# Design review of a minibinder against a DUF4228 domain-containing protein

The target was a DUF4228 domain-containing protein from Mesangiospermae.

Target sequence: MGACTSSPRSKASKGGANFIRRPLTAKVIHVDGRMQELKVSVAAKNVTSQNPDHFLCSSESMSINTWVPHVPDEEKLQLGQIYFLLPVSQFHNKPITLKDLCVLAIKASSAIGHDS

Starting binder sequence: MSREEKIDKLRYLKRFLIKVIKEAKSESPRKRRKIRKKLMRLLAKVMAKLFPDDENYDEDKEEMMEEFEKAVEQ

All structures and binding effects described here came from computation rather than measurement.

Design 1. Modeling suggested that, upon mutation of Phe16 to Leu and Leu17 to Lys, the binder lost much of its affinity. Both sit in the binder's first helix, where Phe16 had packed against target Ser59, Met62, Phe84, Leu104 and Ala105, and Leu17 against Ala105. The variant could not be placed reliably on the target. Shrinking the aromatic side chain and bringing a charge to this largely nonpolar patch were both plausible causes.

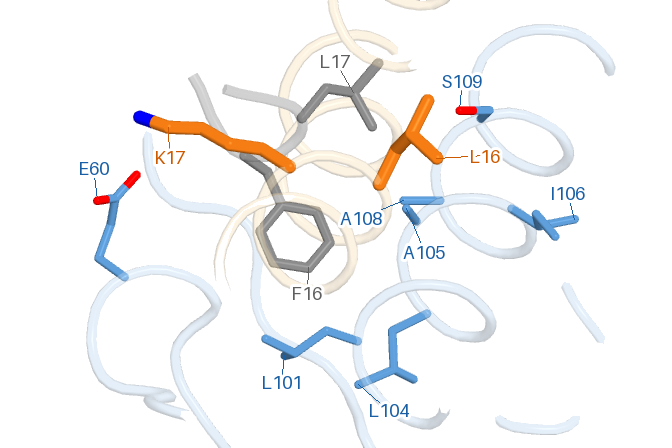
Phe16 to Leu and Leu17 to Lys, laid onto the earlier pose near target Leu104 and Ala105, with old side chains gray, new ones orange and target residues blue. Only one of the repeated predictions is pictured each time, with dashes for its possible hydrogen bonds; some don't hold up in repeat predictions, and the text doesn't count them.

Design 2. Binding was examined for the Val20 to Ile variant, and the predicted result was a loss relative to the parent sequence, still the starting binder. Either side chain packed against target Leu101. Farther up the first helix, however, binder Glu4 and Asp8 lost their contacts with target Leu24, suggesting that the extra methyl group shifted how the helix sat.

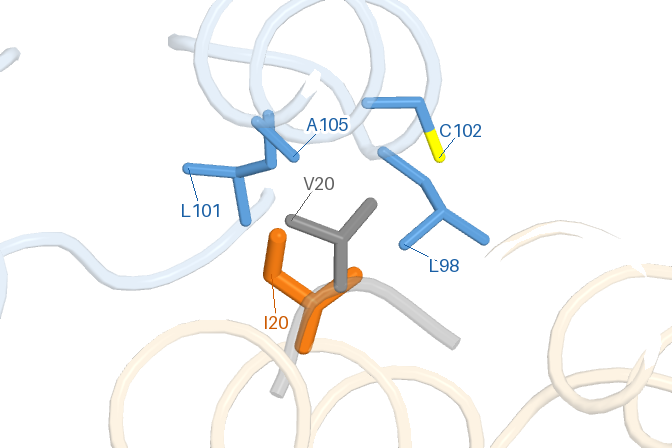
Val20 to Ile, with target Leu98, Leu101, Cys102 and Ala105.

Design 3. With Glu23 mutated to Tyr, predicted binding deteriorated sharply. Glu23, late in the first helix, had packed against target Ser63, Ile64 and Leu101 and hydrogen bonded to the Ile64 backbone. Tyrosine kept the packing but exchanged that bond for one to Ser63, and binder Glu4 and Asp8 again lost interactions with target Leu24. The bulky ring appeared to be a poor substitute for a carboxylate beside this target loop.

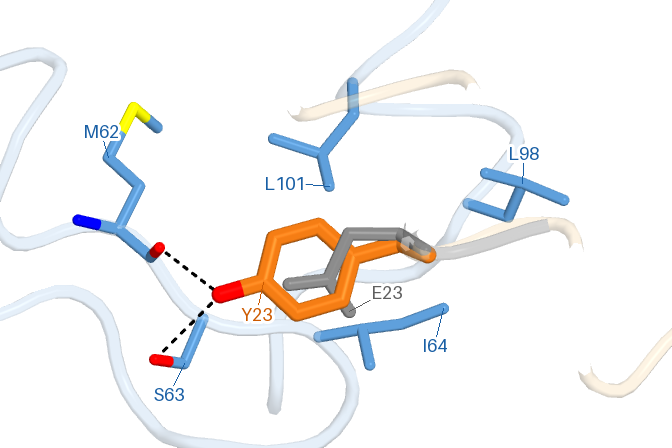
Glu23 to Tyr, with the old binder laid onto the new pose beside target Ser63, Ile64 and Leu101.

Design 4. The model suggested that mutating Glu23 to Met left affinity lower than before. Methionine touched the same target residues but could not replace the hydrogen bond to the Ile64 backbone, and the contacts with target Leu24 were lost here too. Both replacements of Glu23 preserved packing and gave up that bond, which pointed to the bond as the valuable feature.

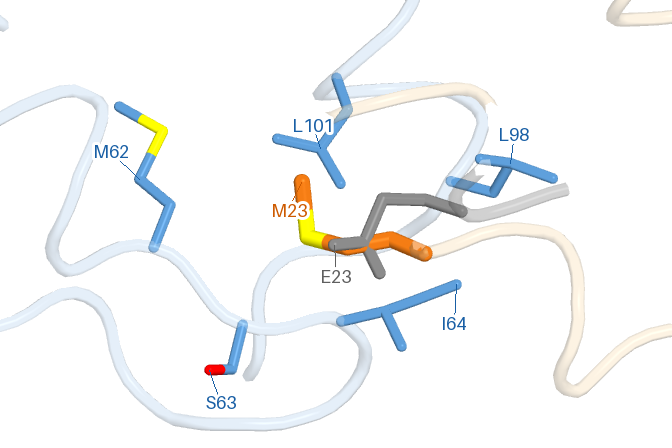
Glu23 to Met, with target Ser63, Ile64 and Leu101.

Design 5. For Met1 to Gln together with Tyr12 to Ser, the computed verdict was improved binding. Met1 had only grazed target Asp115, and Gln1 made no lasting contact. In the first helix, Tyr12 had rested on target Pro23, Gly80 and Ile82, whereas serine packed against Lys27 and Ile82 and hydrogen bonded to Lys27 and the Gly80 backbone. Binder Asp8 also gained a bond to the backbone of target Thr25. The smaller residue may have let the helix settle closer, although this design did not separate the mutations. It became the parent sequence.

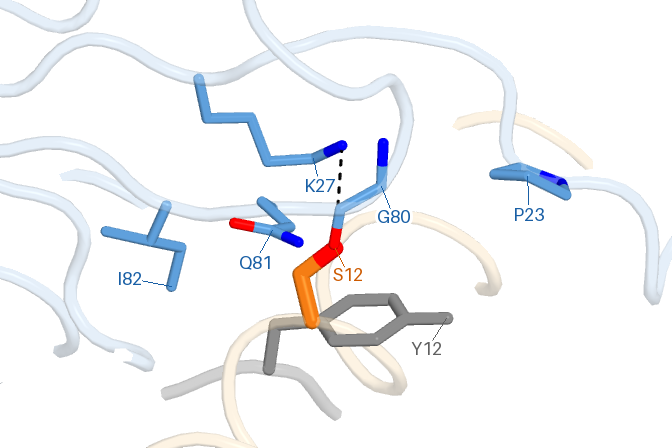
Tyr12 to Ser, with target Pro23, Lys27, Gly80 and Ile82.

Design 6. Judged against the new parent sequence, Asp8 to Glu with Ile35 to Val conferred essentially no change in predicted binding. In the first helix, Glu8 kept the salt bridge to target Lys27 and the bond to the Thr25 backbone, while reaching Arg22 and avoiding the like charge of Glu37. In the second helix, Val35 touched target Cys102 as well as Leu98. The added contacts brought no evident benefit, and neither mutation was kept.

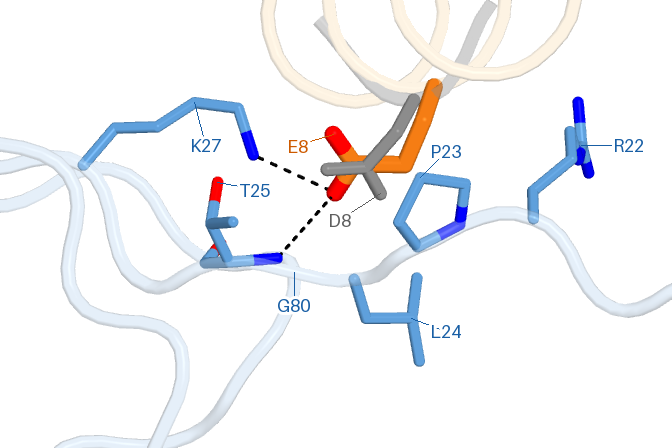
Asp8 to Glu, with target Arg22, Leu24, Thr25 and Lys27.

Design 7. Upon mutation of Lys9 to Val and Phe16 to Asp, modeling suggested a severe loss of affinity. No credible bound arrangement emerged. Lys9, in the first helix, had formed a salt bridge with target Glu37 and packed against Lys27, Met35 and Ile112. Valine could not form that bridge, while aspartate put a charge where the phenyl ring had met nonpolar target residues. Either could have been responsible, though both designs that replaced Phe16 fared very poorly.

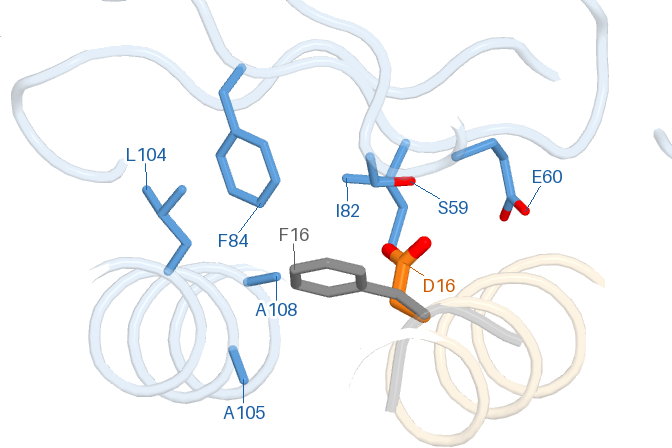
Phe16 to Asp, laid onto the earlier pose near target Phe84, Leu104 and Ala105.

Design 8. Asp8 to Glu was examined alone, and the predicted result was parity with the parent sequence. The longer acid still paired with target Lys27 and bonded to the Thr25 backbone, this time remaining near Glu37. Binder Arg15 gained a bond to the target Gly80 backbone, while Ser12 lost its bond to target Lys27. Either acid seemed adequate here.

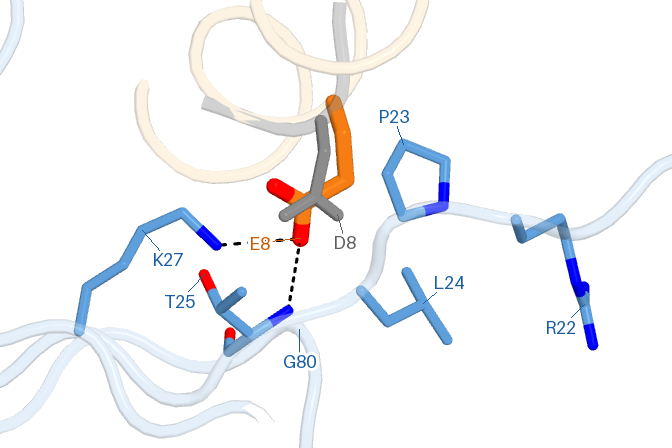
Asp8 to Glu, with target Leu24, Thr25 and Lys27.

Design 9. With Ile35 mutated to Val on its own, computed binding persisted about unchanged. Valine maintained the contact with target Leu98 and added Cys102, suggesting that a slightly smaller hydrophobic residue covered this part of the target equally well.

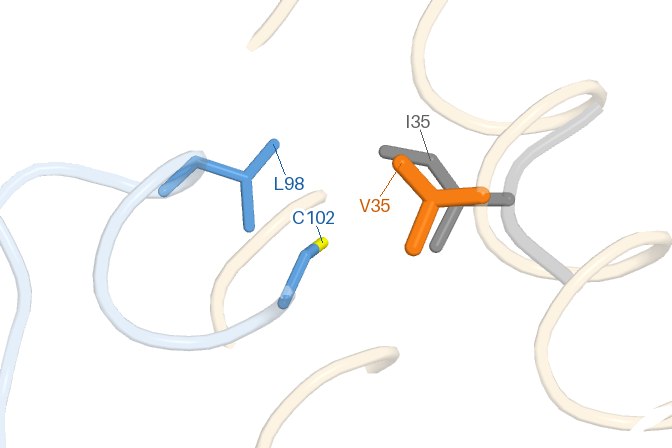
Ile35 to Val, with target Leu98 and Cys102.

Design 10. The model suggested that Glu59 to Arg left affinity about where it was. Neither residue at this position in the binder's third helix engaged the target consistently, which probably explained why reversing the charge mattered so little.

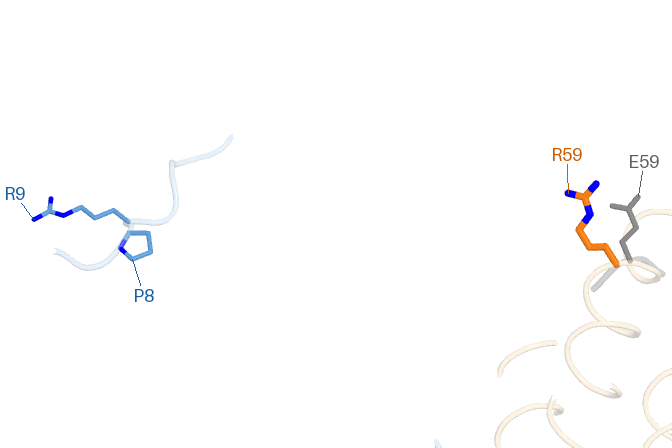
Glu59 to Arg, with target Pro8 and Arg9.

Design 11. The modeled verdict on Phe51 to Leu was improved binding. The position lies in the loop after the binder's second helix, and neither side chain held a contact with the target, so the contacts did not explain the gain. An effect on the binder's own packing was conceivable. The mutation joined Gln1 and Ser12 in the parent sequence.

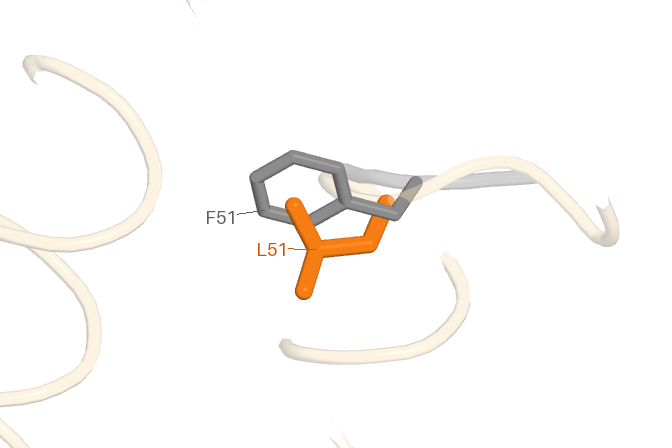
Phe51 to Leu, with no target residue near enough to be drawn.

Design 12. Judged against this parent sequence, Ser12 to Tyr conferred diminished predicted binding. The restored tyrosine packed against target Gly80 and Ile82 but lacked serine's hydrogen bonds and its packing on Lys27. Binder Asp8 also lost its bond to the target Thr25 backbone. Because Gln1 stayed in place, this reversal supported position 12 as a source of the gain in design 5.

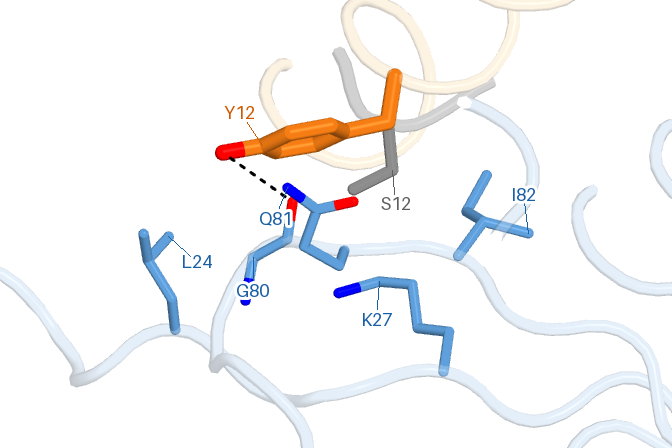
Ser12 to Tyr, with target Lys27, Gly80 and Ile82.

Design 13. Modeling suggested that, upon mutation of Ile35 to Leu, the binder retained its affinity. Leucine packed against target Leu98 as isoleucine had. Taken with the valine variant, this implied that the exact branching of the aliphatic side chain was unimportant.

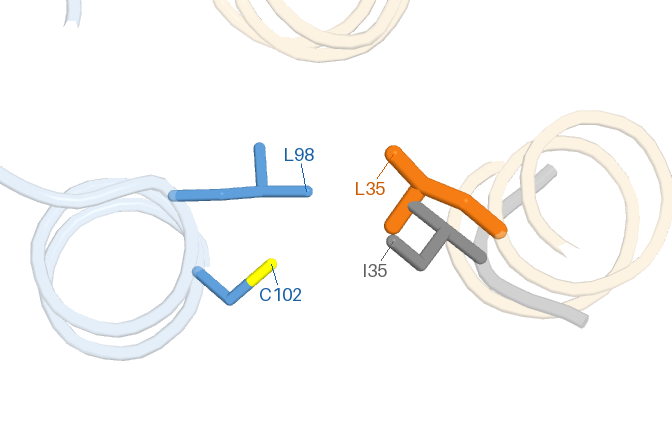
Ile35 to Leu, with target Leu98 and Cys102.

Design 14. For the Ser12 to Ala variant, the predicted result was parity with the parent sequence. Alanine still packed against target Lys27 and Ile82, without serine's hydrogen bonds, and binder Asp60 gained a salt bridge to target Arg21. With alanine tolerated and tyrosine penalized, small size appeared to matter more than the hydroxyl group. Serine was retained.

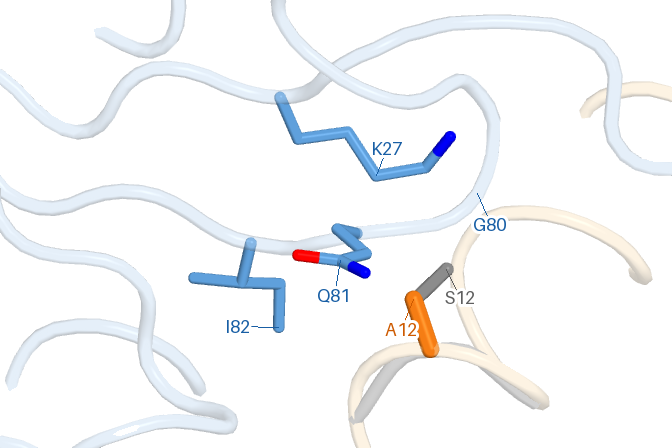
Ser12 to Ala, with target Lys27, Gly80 and Ile82.

Design 15. With Val20 mutated to Phe, modeled binding deteriorated. The ring reached beyond target Leu101 to Leu98, Cys102 and Ala105, but binder Leu17 lost its contact with Ala105, and binder Lys19 no longer packed against target Ser59 and Met62. As with isoleucine, a larger residue here seemed to disturb the seating of the helix, outweighing any added packing.

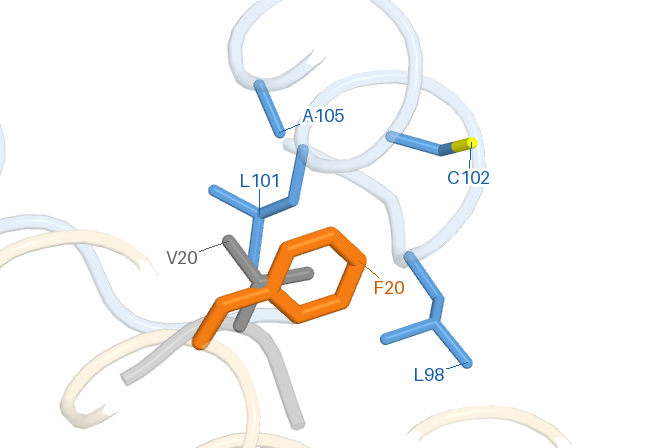
Val20 to Phe, with target Leu98, Leu101, Cys102 and Ala105.

Design 16. The model suggested that Asp8 to Glu combined with Leu10 to Ile left affinity near its previous level. Position 10, in the first helix, made no sustained target contact with either residue. Glu8 kept the salt bridge to target Lys27 and packed against Pro23 and Leu24, but lost the bonds to the Leu24 and Thr25 backbone. Those bonds were either dispensable or offset by new second-helix contacts with target Cys102, Ile106 and Gly113.

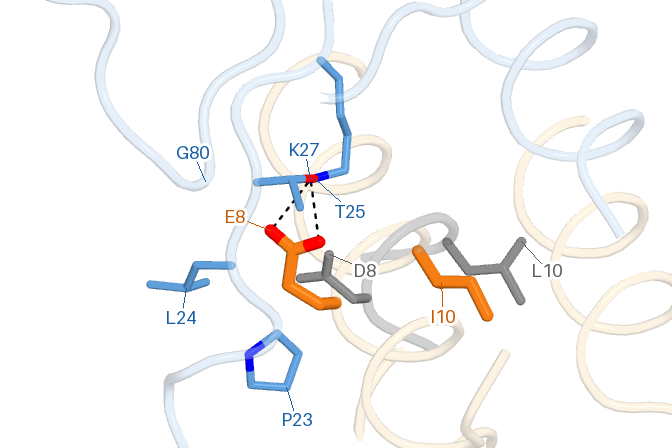
Asp8 to Glu and Leu10 to Ile, with target Pro23, Leu24, Thr25 and Lys27.

Design 17. For Lys9 to Arg, the computed verdict was steady binding. Arginine preserved the salt bridge to target Glu37 and the packing on Met35, while giving up contact with Lys27 and Ile112. A long, positively charged side chain appeared to suffice.

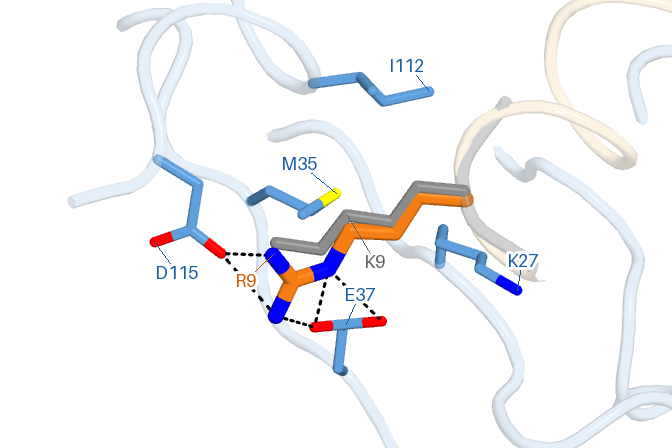
Lys9 to Arg, with target Lys27, Met35, Glu37 and Ile112.

Design 18. Judged against the parent sequence, Leu17 to Arg conferred weaker predicted binding. Arginine replaced the packing on target Ala105 with hydrogen bonds to its backbone and to Ser109, and binder Leu42 lost contact with Ser109. The new bonds probably did not repay the cost of placing a charge against this mostly nonpolar target helix, a reading also consistent with the Lys17 variant in design 1.

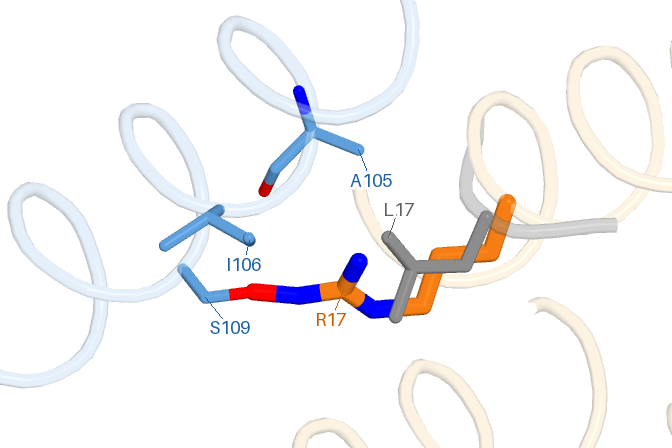
Leu17 to Arg, with target Ala105, Ile106 and Ser109.

Design 19. Upon mutation of Glu5 to Ala and Ser12 to Ala, modeling suggested that the binder kept its affinity. Glu5, early in the first helix, had only brushed target Leu24 and Lys39, so alanine removed little. Ala12 again packed against target Lys27 and Ile82 without hydrogen bonding. Neither mutation was carried forward.

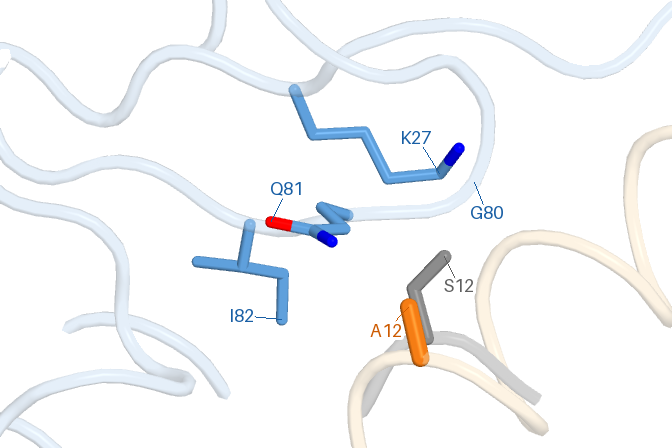
Ser12 to Ala, with target Lys27, Gly80 and Ile82.

The best sequence overall was design 11, carrying Met1 to Gln, Tyr12 to Ser and Phe51 to Leu. It was predicted to bind better than the starting binder, with a confidently modeled interface.

Final binder sequence: QSREEKIDKLRSLKRFLIKVIKEAKSESPRKRRKIRKKLMRLLAKVMAKLLPDDENYDEDKEEMMEEFEKAVEQ

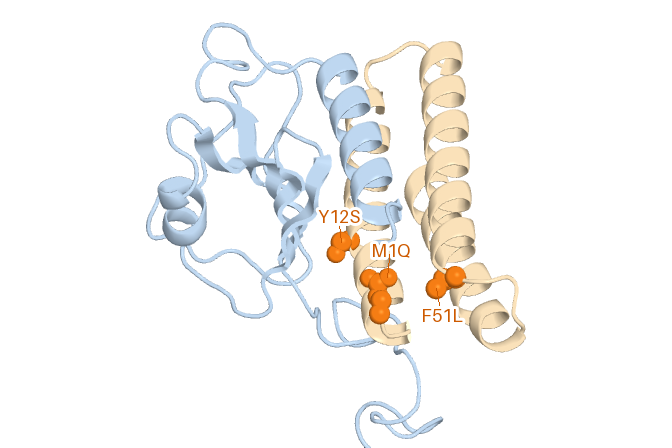
The final complex, with the target pale blue, the binder pale orange and the side chains that differ from the start as orange spheres.

The predictions favored a binder whose first helix laid a closely fitted hydrophobic face on the target. That face comprised Leu13 against target Ala108, Ser109 and Ile112, Phe16 against Met62, Phe84, Leu104 and Ala105, Leu17 against Ala105, and Val20 against Leu101. Phe16 looked important, though it was never mutated alone. The second helix added nonpolar contacts through Leu42 and Val46, which were not varied, and through position 35, where Ile, Val and Leu served alike against target Leu98.

Around this face, the predictions favored Ser or Ala at binder position 12, Asp or Glu at 8 for target Lys27, Lys or Arg at 9 for target Glu37, and Glu at 23 for the target Ile64 backbone. Binder Arg15 and Lys19 engaged the target loop around Glu60 but went untested, and Leu51 was preferred to Phe without touching the target. The changes to avoid, on these predictions, were tyrosine at 12, a positive charge at 17, enlargement of Val20, and replacements of Glu23 that gave up its backbone hydrogen bond.